# Fitting an antibody to a charged helix-turn-helix surface

How does a binder grip a surface where acidic and basic side chains sit side by side, all comfortable in water? The site on this bacterial HTH cro/C1-type domain-containing protein poses that problem, mainly across two helices and their connecting loop.

Target: MPIDDLTALGQKMREARKGKSLTQQELSDLSHVSVKQIAKIEKGQMNPSFLILKALAKVLPISLDSLINPDVSPEDEGAGQMKMLYCSCPSEMRETLLHHTQETMKELTELSEKFETN

Starting antibody Fv: VH: EVQLLESGGGLVQPGGSLRLSCAASGFTSDDITDSWVRQAPGKGLEWVSSIEYDGSNIYYADSVKGRFTISRDNSKNTLYLQMNSLRAEDTAVYYCARIDFLDKPDGGDMRVWGQGTTVTVSS VL: QAVLTQPASLSASPGASASLTCTLRSGINVGEYVIYWYQQKPGSPPQYLLRYLSDSVKQQGSGVPSRFSGSKDASANAGILLISGLQSEDEADYYCMIIYNDKWVFGGGTKLTVL

Predicted starting complex, target first:
């Protein structure tokens, strides 16, 4: 793995840990990942296994998408709001919510295409 | 033992500028977050801005974003707050505060506050 | 809606206990956040008391008496600062704080009066 990727991962992990107000030892106690491994990961000196990353992500609010795509554009704010709406919906009603959203998008796309052909 | 000492407060007209300093003494780990927190007369505590030791992450309250700039000079062990376009509602005692995420069982150095410096914005 | 809500005032007798609450906004789960507690006396800066995530992850500030303790009430979605054996010097303003979306968020503070 490139060294820059491990440095970026380590910075994201440290940011998430401090955002949860945890010391490295407290994160270690909660995640069952050793404090030595956490310190190495945060310094970009270790490529964590999937199981280590999974254990840390259970404690820290880290999105795998944000790790892969570290740049967040302003237009992605709406994507985050839509995700929160979907996830806050009761699970038995989520397909209905998705269906209505898809129908709305279809109608908006049809309107946009009519405007452009004029 | 870590001690924080603010300076640079004073009386300034609306639209003016001030620069606050916070000198730290004692050991400083690289796992700290330093912040400015203000308290208007008779009001509660309001977070203003935070900065990491290495300057990698900087955050601002919406009320000051674009007008205030936090910085630190690690060679002088000093935190700064540049305040521009000051308004009457910026009138407050400004504290510097530190959270050190270094694992210390007794918690004595976990969070330290300075004595505060007073900023008054008045015509 | 405020992220943290504290009652404006609370009164209790010397020797009694006071239970100060810090309620998180609906949608923010108290169990997921470390709650910081500060004491402030008139004319003085705030002083760190303690922080609490759980009984296994907590920290008492240096020199803070053991009669100060932290806990949570999950059903009320609130952090709690318990002060037992109240003394007159405990009369002060008390603030809770969390780090939320990388910002420090303070409650409005509770003025504790010891009568």
């Amino acid at each position: 793995m490139p060294i820059d990727d491990l440095t970026a991962l380590g910075q994201k992990m440290r940011e998430a840990r401090k955002g949860k107000s945890l010391t490295q030892q407290e994160l270690s106690d909660l995640s069952h990942v050793s404090v030595k491994q956490i310190a190495k990961i945060e310094k970009g000196q270790m490529n964590p296994s999937f199981l280590i990353l999974k254990a840390l992500a259970k404690v820290l609010p880290i999105s795998l998408d944000s790790l892969i795509n570290p740049d967040v554009s302003p237009e992605d704010e709406g994507a985050g709001q839509m995700k929160m709406l979907y996830c806050s919906c009761p699970s038995e009603m989520r397909e209905t919510l998705l269906h209505h959203t898809q129908e709305t998008m279809k109608e908006l796309t049809e309107l946009s295409e009519k405007f452009e052909t004029n | 033992e870590v001690q924080l000492l603010e300076s640079g407060g004073g009386l300034v007209q609306p639209g003016g500028s001030l620069r606050l300093s916070c000198a730290a003494s004692g050991f400083t780990s690289d796992d700290i977050t330093d912040s400015w927190v203000r308290q208007a007369p008779g009001k509660g505590l309001e977070w203003v801005s935070s900065i990491e030791y290495d300057g990698s992450n900087i955050y601002y309250a919406d009320s000051v974003k674009g007008r205030f700039t936090i910085s630190r000079d690690n060679s002088k062990n000093t935190l700064y707050l540049q305040m521009n376009s000051l308004r009457a509602e910026d009138t407050a005692v400004y504290y510097c505060a530190r959270i050190d995420f270094l694992d210390k069982p007794d918690g004595g150095d976990m969070r330290v506050w300075g004595q505060g410096t007073t900023v008054t914005v008045s015509s | 809606q405020a992220v943290l809500t504290q009652p404006a005032s609370l009164s209790a007798s010397p020797g009694a206990s006071a239970s100060l609450t810090c309620t998180l906004r609906s949608g923010i789960n108290v169990g997921e956040y470390v709650i910081y507690w500060y004491q402030q006396k008139p004319g003085s800066p705030p002083q760190y008391l303690l922080r609490y995530l759980s009984d296994s992850v907590k920290q008492q500030g240096s020199g803070v008496p053991s009669r100060f303790s932290g806990s949570k009430d999950a059903s009320a979605n609130a952090g709690i600062l318990l002060i037992s054996g109240l003394q007159s010097e405990d009369e002060a303003d008390y603030y809770c704080m969390i780090i939320y979306n990388d910002k420090w968020v303070f409650g409005g503070g509770t003025k504790l009066t010891v009568l």

Antibody residues are marked heavy or light and numbered sequentially along each chain; unmarked residues are the target's. Each mutant is built from and compared with the template, the best design so far. All structures and shifts in binding come from computation, not experiment.

## 1. Heavy 103, light 53

Problem: What follows from mutating heavy aspartate 103 to asparagine and light leucine 53 to tryptophan?

Solution: The mutant ranks worse. In the template, heavy Asp103 in CDR-H3 rests against Thr23 and Gln25, while light Leu53 in CDR-L2 grazes Leu22 and Leu30. The mutant cannot be placed reliably, so the cause remains open.

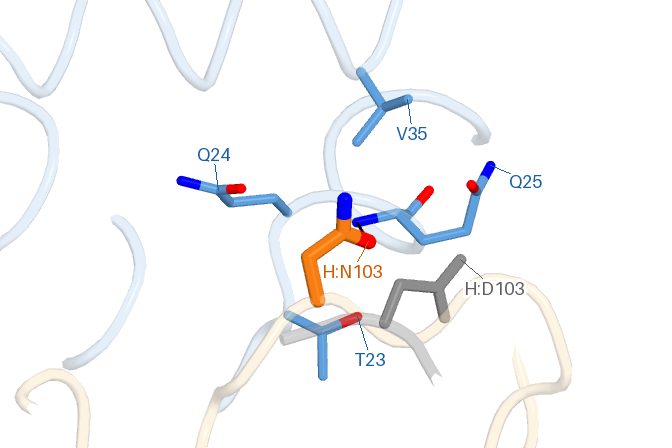
Heavy aspartate 103 (gray) to asparagine (orange), with target Thr23, Gln24, Gln25 and Val35 in blue. Only one of the repeated predictions is pictured each time, with dashes for its possible hydrogen bonds; the discussion ignores those that don't recur across predictions.

## 2. Heavy 101, light 33

Problem: How do heavy phenylalanine 101 to histidine and light tyrosine 33 to tryptophan fare?

Solution: They score about level, and the template stays. Heavy His101 keeps phenylalanine's contact with Lys18 but loses Ser21, while light Trp33 in CDR-L1 meets Lys20 more fully. Gains and losses may cancel.

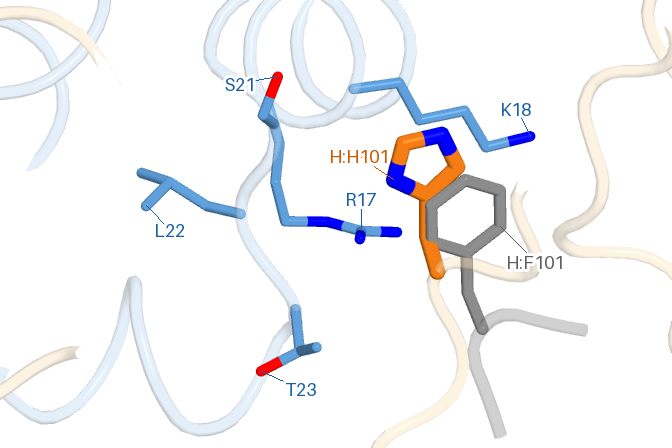
Heavy phenylalanine 101 to histidine, with target Lys18 and Ser21.

## 3. Light 51

Problem: What does light arginine 51 to tyrosine do?

Solution: The modelled interface deteriorates sharply, leaving no dependable pose. This framework arginine forms a salt bridge with Glu26 and hydrogen-bonds to the Ser21 backbone. Neutral tyrosine probably cannot replace that pairing.

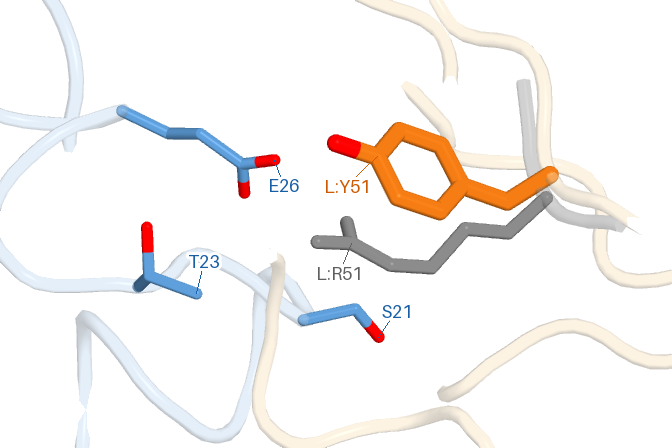
Light arginine 51 to tyrosine, overlaid on the template's pose, with target Ser21, Thr23 and Glu26.

## 4. Heavy 57

Problem: Where does heavy asparagine 57 to phenylalanine rank?

Solution: It ranks better and becomes the template. The CDR-H2 asparagine only brushes Glu15, whereas phenylalanine lies against Gln11 and Glu15. Even polar side chains have carbon stems, which the ring plausibly covers.

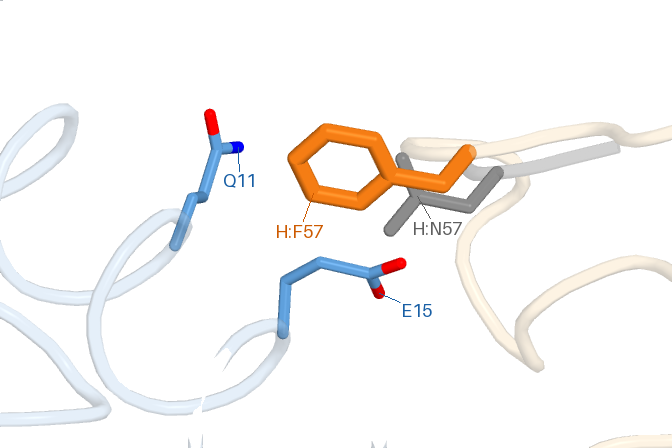
Heavy asparagine 57 to phenylalanine, with target Gln11 and Glu15.

## 5. Heavy 52 and 101

Problem: What comes of heavy glutamate 52 to lysine with heavy phenylalanine 101 to arginine?

Solution: This mutant scores far below the template and has no trustworthy pose. Heavy Glu52, although near Glu15, pairs with Lys18, which heavy Phe101 also touches. Two new positive charges may repel that lysine.

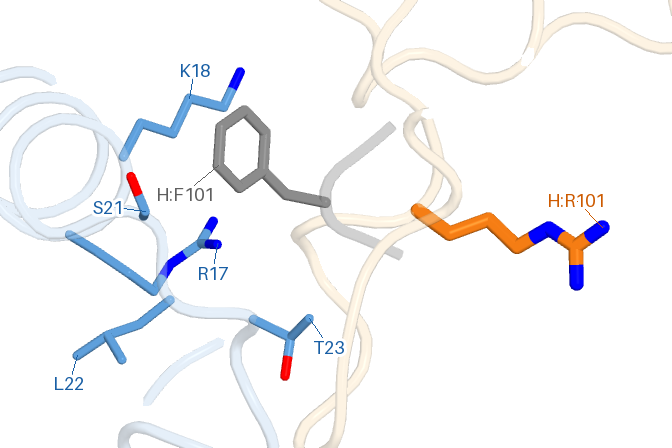
Heavy phenylalanine 101 to arginine, overlaid on the template's pose, with target Arg17, Lys18 and Ser21.

## 6. Heavy 101

Problem: What about heavy phenylalanine 101 to valine alone?

Solution: The mutant is expected to be a much weaker binder. Its pose is uncertain, but short, branched valine probably cannot span Lys18 and Ser21 as the ring does. Histidine's earlier tolerance suggests that a flat ring matters more than hydrophobicity.

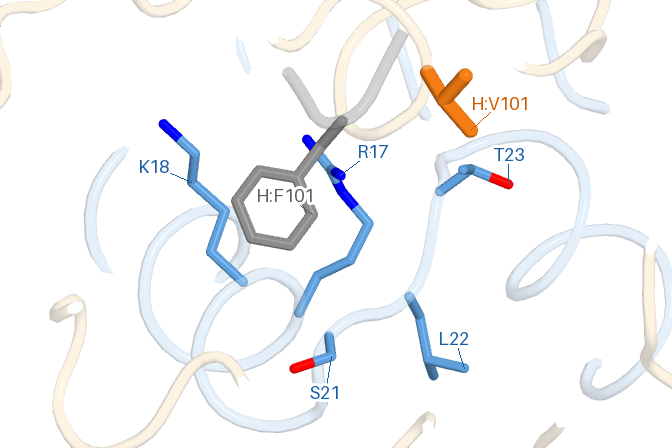
Heavy phenylalanine 101 to valine, with target Lys18 and Ser21.

## 7. Heavy 102, light 102

Problem: How does the interface respond to heavy leucine 102 to serine and light aspartate 102 to tyrosine?

Solution: The modelled interface improves, and both mutations carry forward. Light Asp102 in CDR-L3 sits near the equally negative Glu15; tyrosine removes that charge and settles against Glu15 and Gly19. Heavy Ser102 adds only a glancing contact with Thr23, making tyrosine the likelier, though unproven, contributor.

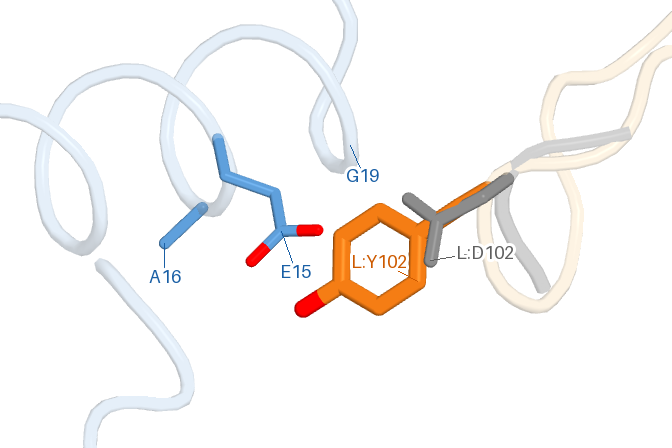
Light aspartate 102 to tyrosine, with target Glu15, Ala16 and Gly19.

## 8. Heavy 59, light 36

Problem: What happens with heavy tyrosine 59 to phenylalanine and light tyrosine 36 to isoleucine?

Solution: The pair ranks far worse. Without the hydroxyl, heavy Phe59 touches Glu15 but cannot hydrogen-bond to it. Light Ile36 hardly reaches Ser21, where the tyrosine rests. Either loss could matter.

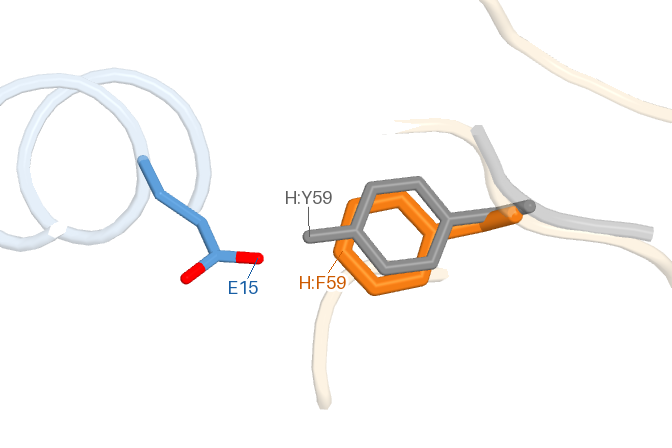
Heavy tyrosine 59 to phenylalanine, with target Glu15.

## 9. Heavy 52, light 57

Problem: How do heavy glutamate 52 to asparagine and light valine 57 to isoleucine score?

Solution: Together they score above the template and replace it. The longer light Ile57 reaches Leu30 as well as Glu26. Heavy Asn52 gives up salt bridges to Arg14 and Lys18, and Arg14 also leaves heavy Asp54, pairing instead with heavy Asp30 and heavy Asp31. Added packing, rearranged charges or both may be responsible.

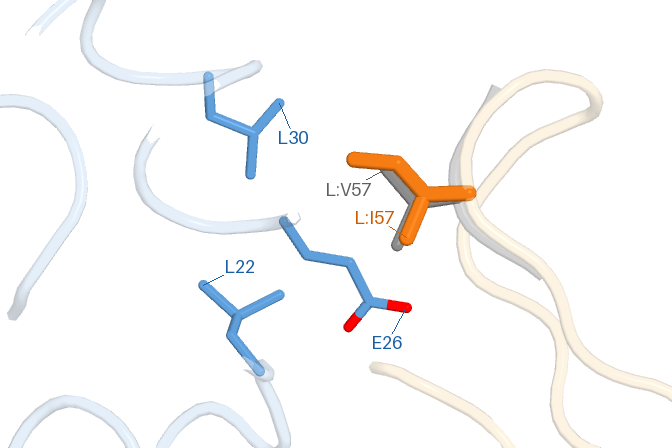
Light valine 57 to isoleucine, with target Leu22, Glu26 and Leu30.

## 10. Heavy 105 and 106

Problem: What results from heavy proline 105 to serine and heavy aspartate 106 to asparagine?

Solution: The ranking hardly moves, and neither is kept. These CDR-H3 positions make no lasting target contact before or after, although nearby heavy Asp103 loses its packing against Thr23.

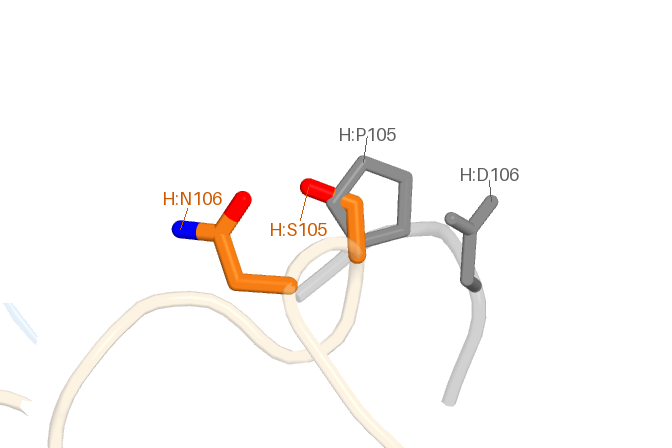
Heavy proline 105 to serine and heavy aspartate 106 to asparagine.

## 11. Heavy 57, light 36

Problem: Where do heavy phenylalanine 57 to threonine and light tyrosine 36 to serine lead?

Solution: The modelled interface deteriorates greatly. Heavy Thr57 retains Glu15 but loses the ring's contacts with Gln11 and Lys12, and light Ser36 lets go of Ser21. Heavy Tyr59 also loses its hydrogen bond to Glu15, suggesting that the disturbance spreads.

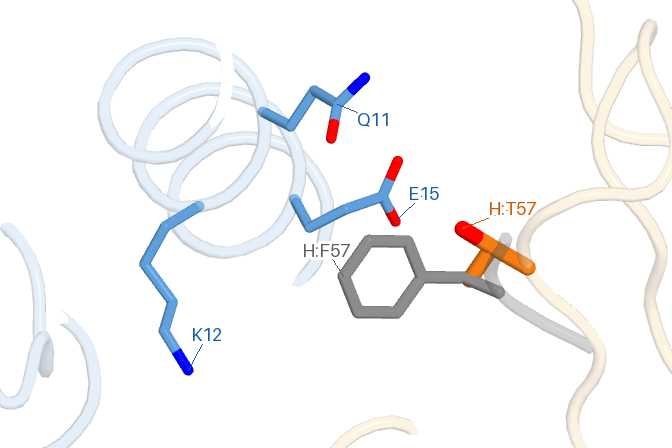
Heavy phenylalanine 57 to threonine, with target Gln11, Lys12 and Glu15.

## 12. Heavy 107

Problem: What is the effect of heavy glycine 107 to arginine?

Solution: The mutant ranks alongside the template, which stays. Neither residue steadily touches the target, so the added CDR-H3 charge presumably finds no partner there.

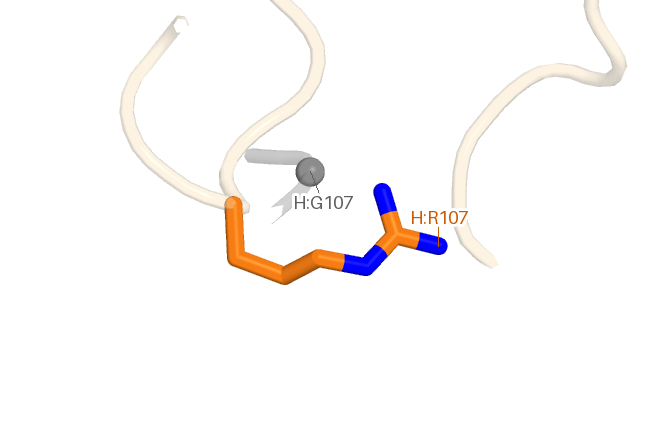
Heavy glycine 107 to arginine.

## 13. Heavy 103, light 34

Problem: How does heavy aspartate 103 to asparagine fare with light valine 34 to serine?

Solution: A weaker binder is expected. Heavy Asp103 hydrogen-bonds to Thr23 and the Gln25 backbone, while asparagine merely skims Thr23. Light Ser34 loses most of valine's contact with Ser21. Charged aspartate may be the better hydrogen-bond acceptor, but this pair cannot isolate its role.

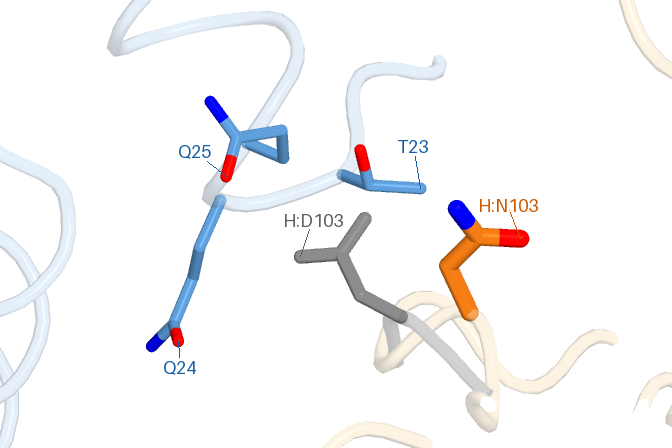
Heavy aspartate 103 to asparagine, with target Thr23, Gln24 and Gln25.

## 14. Heavy 59, light 51

Problem: What do heavy tyrosine 59 to isoleucine and light arginine 51 to phenylalanine bring?

Solution: They score far below the template. The old polar links to Glu15, Ser21 and Glu26 vanish, neither replacement holds a contact, and the pose shifts. Hydrophobic groups apparently cannot stand in for both anchors.

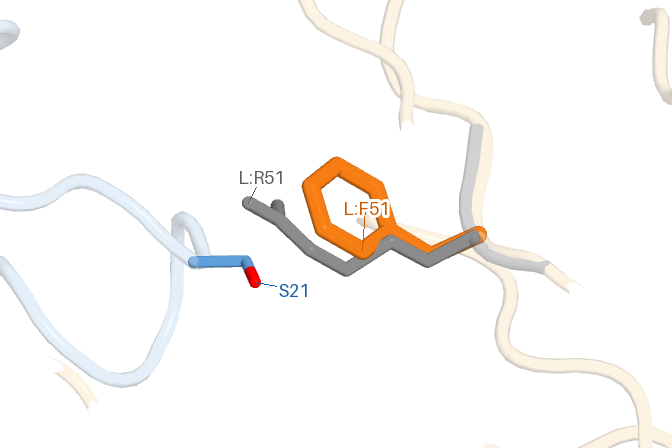
Light arginine 51 to phenylalanine, with target Ser21 and the template overlaid on the mutant's pose.

## 15. Light 36

Problem: What does light tyrosine 36 to leucine do alone?

Solution: It ranks about the same and is not adopted. Leucine loses the hydrogen bond and most contact with Ser21, so these seem dispensable. That casts suspicion on the heavy mutations in mutants 8 and 11, although isoleucine and serine need not behave like leucine.

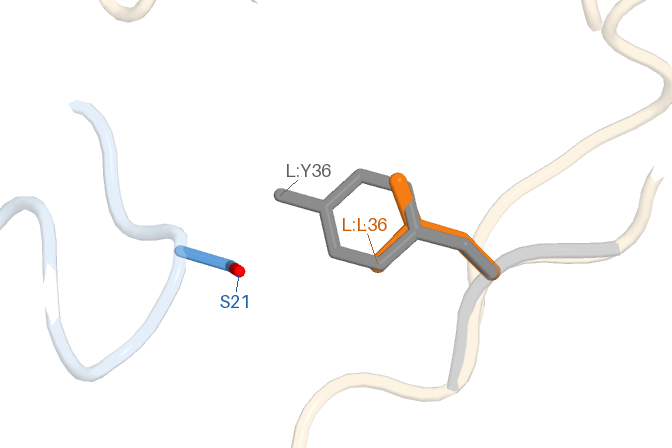
Light tyrosine 36 to leucine, with target Ser21 and the template overlaid on the mutant's pose.

## 16. Heavy 33

Problem: How does heavy threonine 33 to aspartate compare?

Solution: Predicted binding is essentially unchanged, so the template stands. Where the CDR-H1 threonine grazes Lys18, aspartate forms a salt bridge, but it also approaches Glu15. Repulsion may offset the attraction.

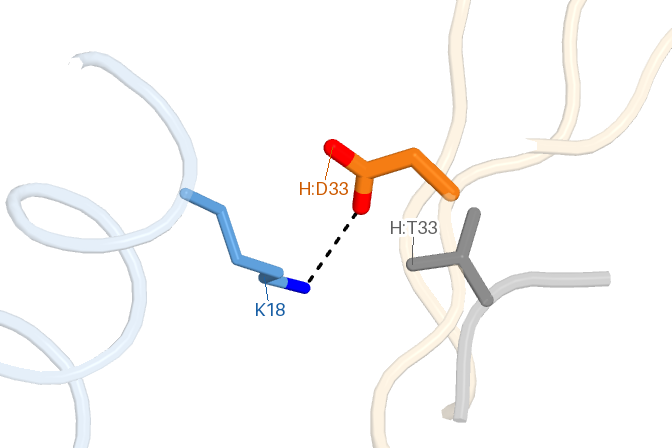
Heavy threonine 33 to aspartate, with target Lys18.

## What the target asks of a binder

The best design is mutant 9, which includes the mutations of mutants 4 and 7 and ranks far better than the start.

Its sequence: VH: EVQLLESGGGLVQPGGSLRLSCAASGFTSDDITDSWVRQAPGKGLEWVSSINYDGSFIYYADSVKGRFTISRDNSKNTLYLQMNSLRAEDTAVYYCARIDFSDKPDGGDMRVWGQGTTVTVSS VL: QAVLTQPASLSASPGASASLTCTLRSGINVGEYVIYWYQQKPGSPPQYLLRYLSDSIKQQGSGVPSRFSGSKDASANAGILLISGLQSEDEADYYCMIIYNYKWVFGGGTKLTVL

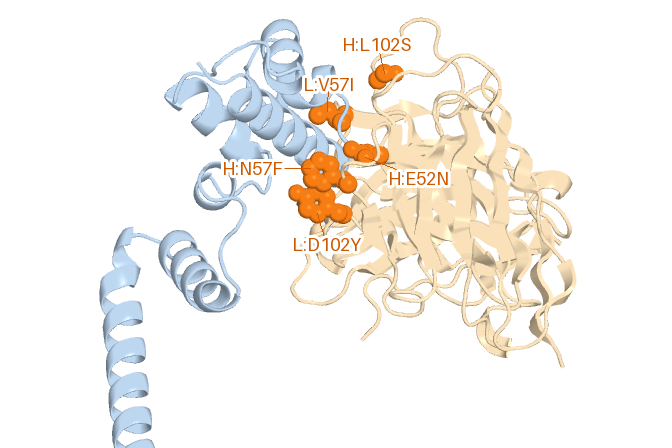
The whole final complex, with the target pale blue, the binder pale orange and side chains that differ from the start as orange spheres.

The predictions most clearly favor arginine at light 51 for Glu26 and the Ser21 backbone, a flat ring at heavy 101 against Lys18, and phenylalanine at heavy 57 across Gln11, Lys12 and Glu15. Paired mutations lend more tentative support to tyrosines at heavy 59 and light 102 around Glu15, aspartate at heavy 103 beside Thr23 and Gln25, and isoleucine at light 57 near Leu30 together with neutral asparagine at heavy 52.

They disfavor aromatic replacements for light Arg51, a small branched residue at heavy 101, and positive charges clustered near Lys18. An extra salt bridge offers no evident gain when it also brings an acid close to Glu15. Overall, the predictions favor rings laid across this target's polar side chains, held by a few well-placed polar anchors.